The starting design was a 66-residue helical minibinder modeled against a DUF1829 domain-containing protein. Its first helix supplied most of the interface, with support from the third.

Target sequence: MLAVNDLFYLASPMVSSLFLEDVVAWLDENGIRYTPNVKFTGKSGYDHLFDFVIPKSKKRPERILQAINRPSRDEAGATAFAWIDTREVRASDSRAYALPNDSERLVSSSVMDALNSYEVYPILWSKRQEAVEELVV

Starting sequence: DSDEDRREFNRSIGFFFLEFRDAEEETGLSRAAVREEILEEMEEGLPPERAEQAKAILRKYFGEEQ

Binder N10, I13, F17 and I57 gathered around F81 on a target helix, while binder R11 and D22 formed salt bridges with target E75 and R73, respectively. All structures and changes in binding described here were computed, and none has been checked by experiment. Each design was made by mutating the working design, the best binder up to that point.

The first mutation, N10L, replaced an asparagine that lay against target A78 and F81. Predicted affinity was essentially unchanged, and N10 was retained. The leucine touched target Y46 and F81, apparently an even trade of packing partners.

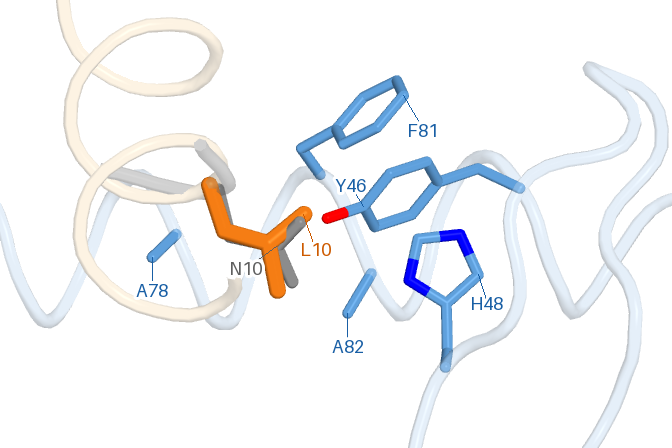
N10L near target Y46, A78 and F81, with the old side chain in gray, the new one in orange and target residues in blue. The close-ups each come from a single predicted structure, whose polar contacts are dashed; only those that persist from model to model count as bonds in the text.

R11L/F17K altered two first-helix residues: R11 touched target D74 and paired with E75, and F17 rested on target F81 and I84. Predicted affinity fell. The binder could not be placed reliably, perhaps because it had lost a salt bridge, brought a charge to a hydrophobic patch, or both.

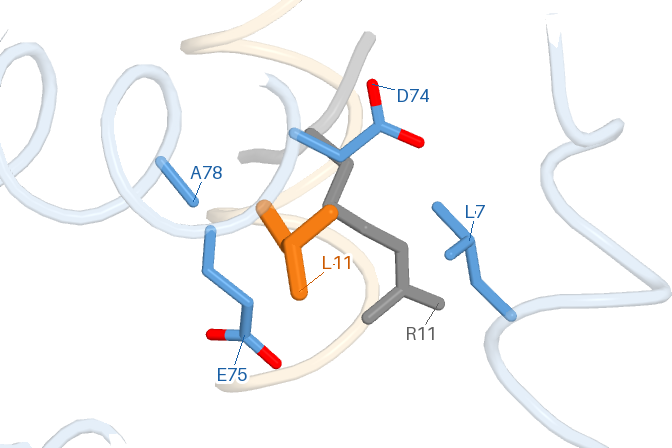
R11L beside target D74, E75 and A78.

In the third helix, L58F/Y61H changed a leucine with no consistent target contact and a tyrosine that packed against target I84 and D85, hydrogen-bonding to the latter. The pair was expected to enhance affinity and entered the working design. H61 kept the tyrosine's contacts, and F58 still had no stable partner. Elsewhere, binder N10 gained a hydrogen bond to target Y46 and binder L18 reached target Y118, suggesting a subtle reseating that could not be assigned to either mutation.

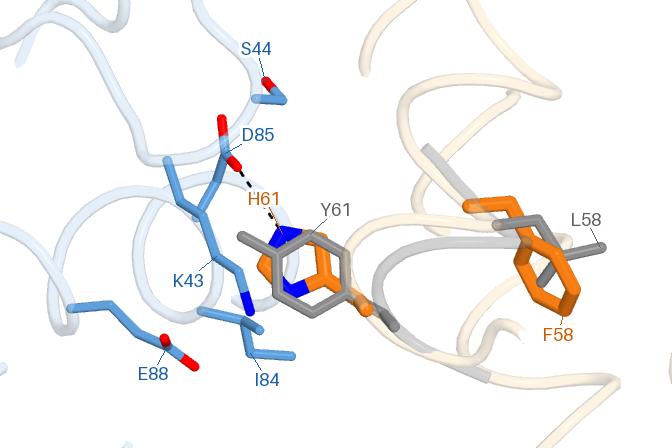
Y61H and L58F with target K43, I84 and D85.

F9R/G14Q replaced a first-helix phenylalanine lying on target Y46 and a glycine that just grazed target G77, A78 and F81. Predicted affinity fell sharply, and no dependable binding mode emerged. Lost aromatic packing and crowding at the glycine site were both plausible causes.

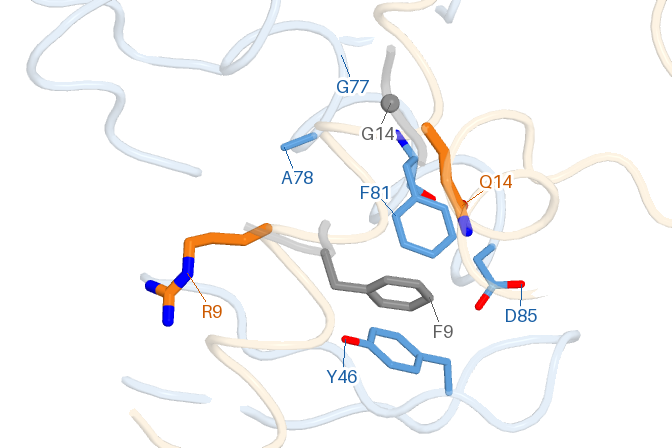
G14Q and F9R laid onto the earlier design's pose, near target Y46, G77, A78 and F81.

L18P changed a first-helix leucine nestled among target R73, G77, A114 and Y118. It was expected to reduce affinity greatly. The pose became uncertain, consistent with proline both removing packing and disrupting the helix's backbone hydrogen bonds.

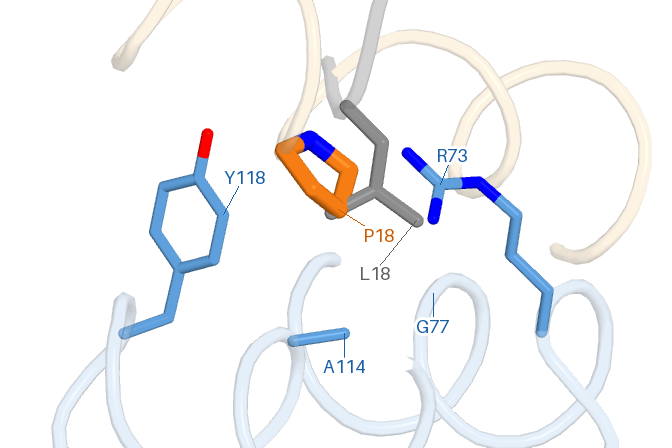
L18P among target R73, G77, A114 and Y118.

L18K put lysine into the same leucine's pocket. Again predicted affinity fell steeply, with no well-defined complex. Because lysine suits helices, this pointed to the side chain itself, whose positive charge would sit in a partly nonpolar site beside target R73.

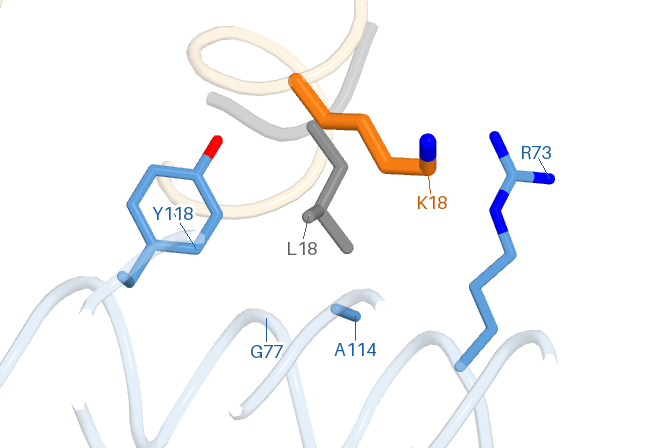
L18K with target R73, G77, A114 and Y118.

L18Q/D22Q combined a neutral polar residue in that pocket with replacement of the aspartate paired with target R73. A large fall in predicted affinity followed. The binder's placement was unresolved, and the loss could have reflected weaker hydrophobic packing, the missing charge pair, or both.

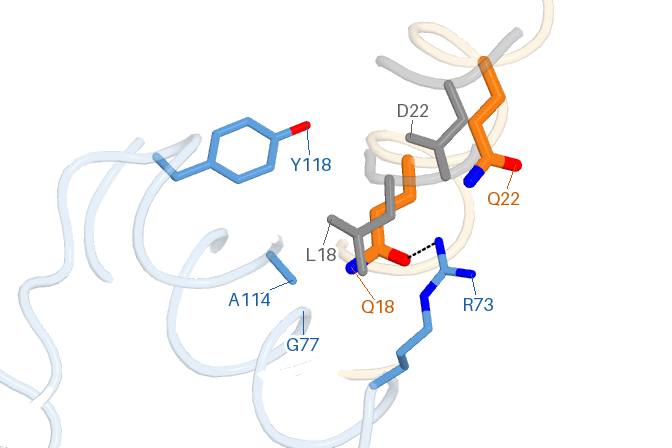
L18Q and D22Q near target R73, A114 and Y118.

K60D reversed the charge of a third-helix lysine linked to target K43 by a backbone hydrogen bond. Predicted affinity held roughly steady, so the mutation was not kept. The aspartate packed against target K43 and formed a salt bridge with it, but also approached target D85, whose repulsion may have canceled the benefit.

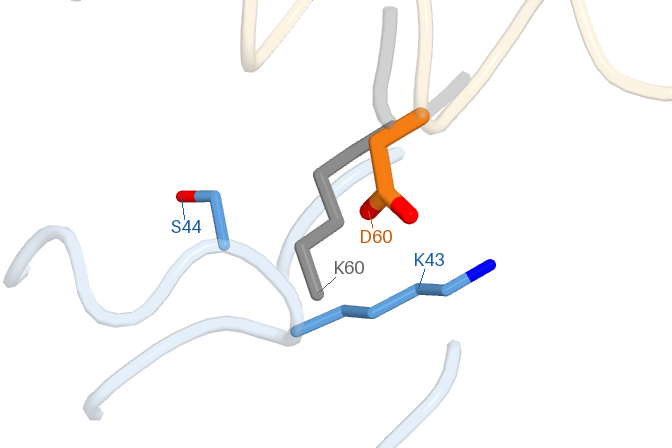
K60D beside target K43 and S44.

G14Y/R21N placed a ring at the glycine facing target G77, A78 and F81, and shortened a first-helix arginine that touched target S117 and Y118 and hydrogen-bonded to S117 and the D113 backbone. Together they were expected to reduce affinity substantially. No convincing pose was found; tyrosine probably lacked room, although losing the arginine's contacts may also have mattered.

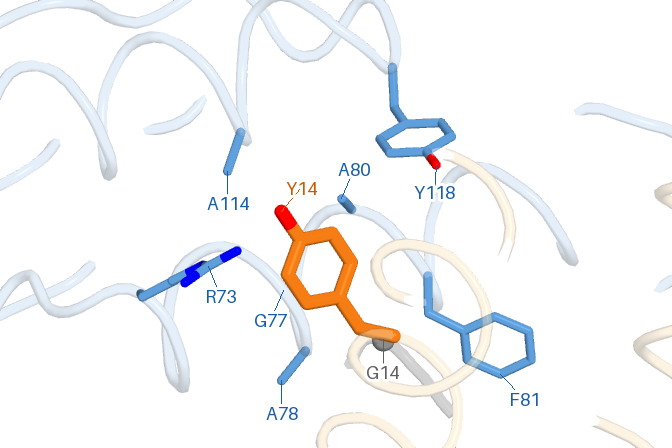
G14Y facing target G77, A78 and F81.

K60L exchanged the lysine at the target's K43 loop for leucine. Predicted affinity rose, and this became the working design. L60 packed against target K43 and S44, and binder F17 and F62 gained contacts with target Y118. Leucine may have suited the hydrocarbon stem of target K43 while avoiding the repulsion that either charge could meet between target K43 and D85.

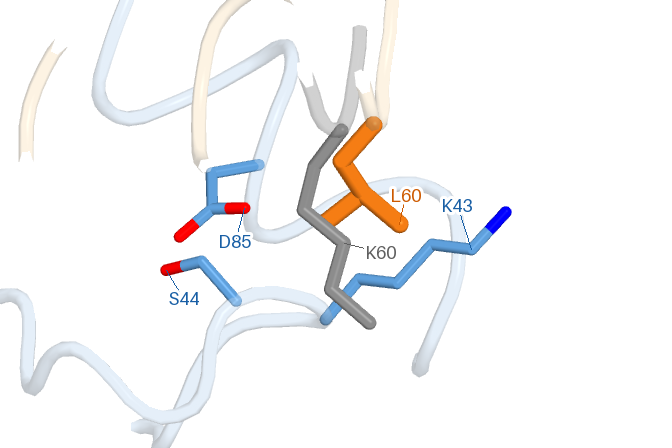
K60L with target K43, S44 and D85.

R11G/D22E removed the side chain that engaged target D74 and E75 and lengthened the acid paired with target R73. This design was expected to reduce affinity. E22 preserved its salt bridge, but G11 made no lasting contact, and hydrogen bonds to target Y46 and D113 disappeared. The lost pairing with target E75 and glycine's poor helix propensity were likely contributors, though neither mutation was tested alone.

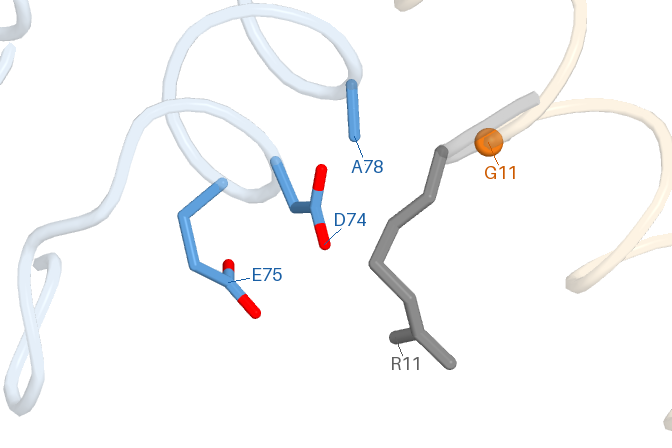
R11G opposite target D74, E75 and A78.

R11T/L18E replaced the same arginine along with the leucine seated among target R73, G77, A114 and Y118. Predicted affinity fell markedly. T11 only brushed the target, and E18 retained contact with target R73 alone. The design had thus given up both a salt bridge and hydrophobic packing, which probably explained the loss.

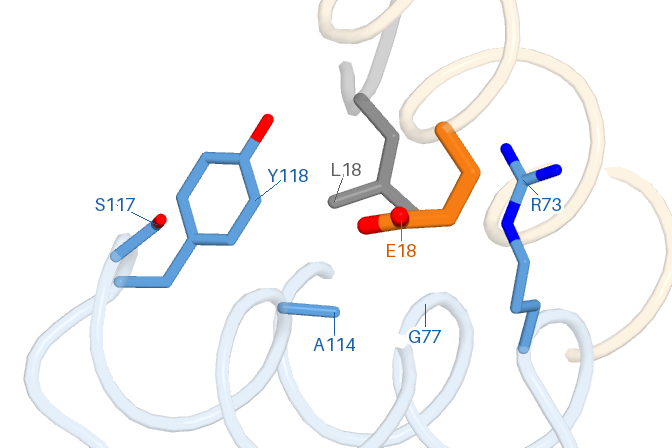
L18E near target R73, G77, A114 and Y118.

R21L/I57H changed the arginine contacting target D113, S117 and Y118, and a third-helix isoleucine resting on target F81. The result was a steep fall in predicted affinity. The model gave no clear binding arrangement; leucine could not supply side-chain hydrogen bonds, and the more polar histidine may have disturbed the cluster around target F81.

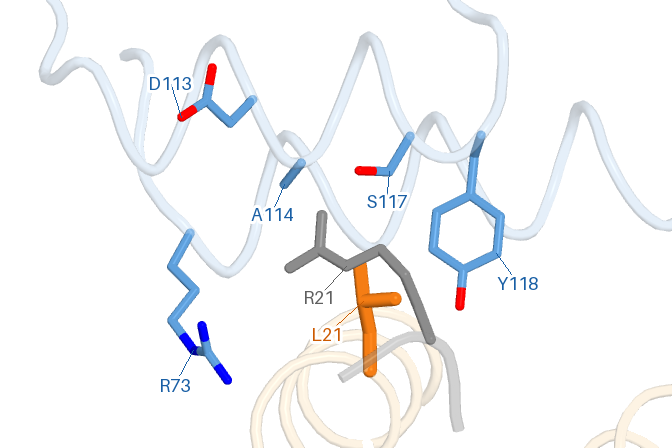
R21L with target R73, D113, S117 and Y118.

G14A added just a methyl group where the binder skimmed target G77, A78 and F81. It was expected to reduce affinity severely. With no reliable pose remaining, the simplest inference was that the two helices approached too closely to admit a side chain.

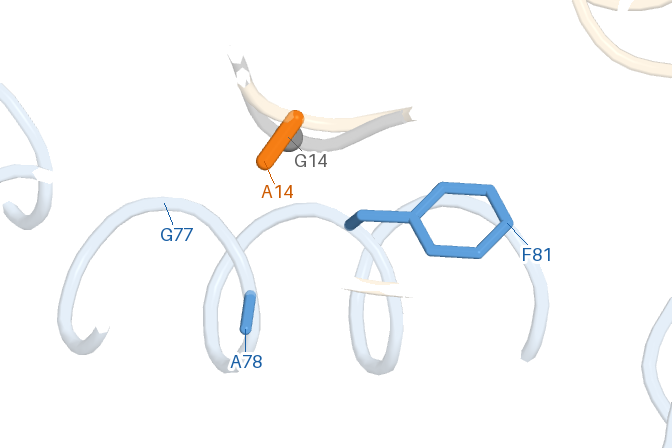
G14A against target G77, A78 and F81.

G14Q, now on its own, introduced a longer, polar side chain at that same glycine. Predicted affinity fell far below that of the working design. The binder again lacked a settled position, supporting the steric explanation and suggesting that G14Q could have sufficed for the earlier F9R/G14Q result.

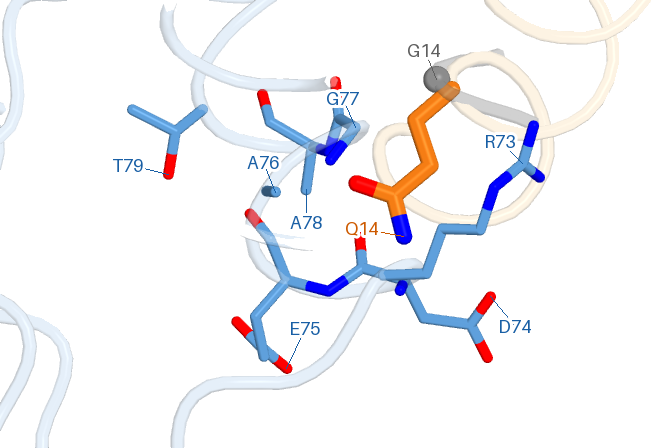
G14Q laid onto the earlier design's pose, near target D74, G77 and A78.

I13M/R21K replaced a first-helix isoleucine touching target F81 and the arginine that contacted target D113, S117 and Y118 while lying near the like-charged R73. Predicted affinity rose strongly, and both mutations were kept. M13 still packed against target F81. K21 lay on target S117 and Y118 without the arginine's hydrogen bonds or its close approach to R73, and binder I57 regained contact with target S44. A better fit by flexible methionine or reduced repulsion might have been responsible, but their contributions were not separated.

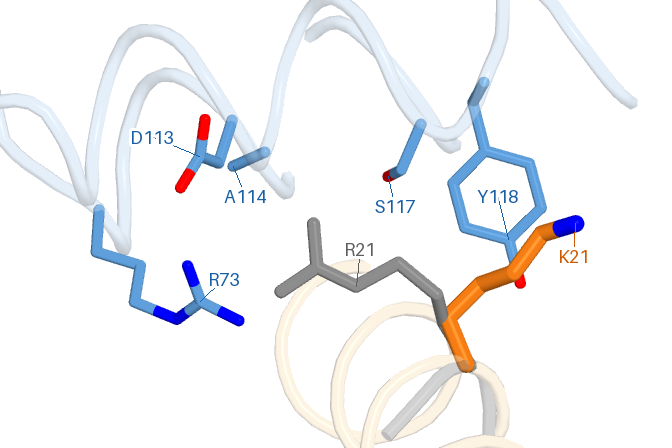
R21K beside target R73, D113, S117 and Y118.

This last design, carrying I13M/R21K/L58F/K60L/Y61H, was the best overall, with a confidently modeled interface and a predicted affinity far above that of the start.

Final sequence: DSDEDRREFNRSMGFFFLEFKDAEEETGLSRAAVREEILEEMEEGLPPERAEQAKAIFRLHFGEEQ

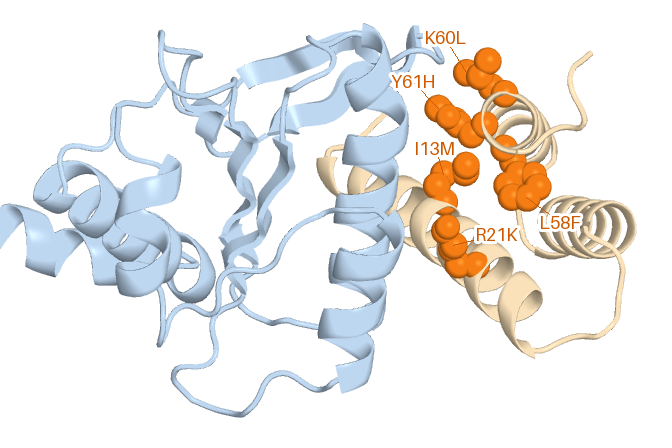
The final complex, with the target in pale blue, the binder in pale orange and side chains that differ from the start as orange spheres.

Overall, the predictions favored a binder helix lying close against target G77 and A78, with glycine at position 14 and leucine at 18. These were the clearest preferences, since single mutations at either site sharply lowered predicted affinity. Hydrophobic binder residues at 13, 17 and 57 surrounded target F81, and binder F9 and N10 engaged target Y46. At the edges, the favored designs kept binder R11 opposite target E75 and an acid at 22 opposite target R73, although the evidence came from paired mutations. Leucine was preferred to lysine or aspartate at binder position 60, whereas M13 with K21, and F58 with H61, were supported only as pairs. The predictions argued against adding a side chain at 14 or placing proline, charged or polar residues at 18, and more tentatively against polar replacements at 17 and 57 or shorter side chains at 11 and 21.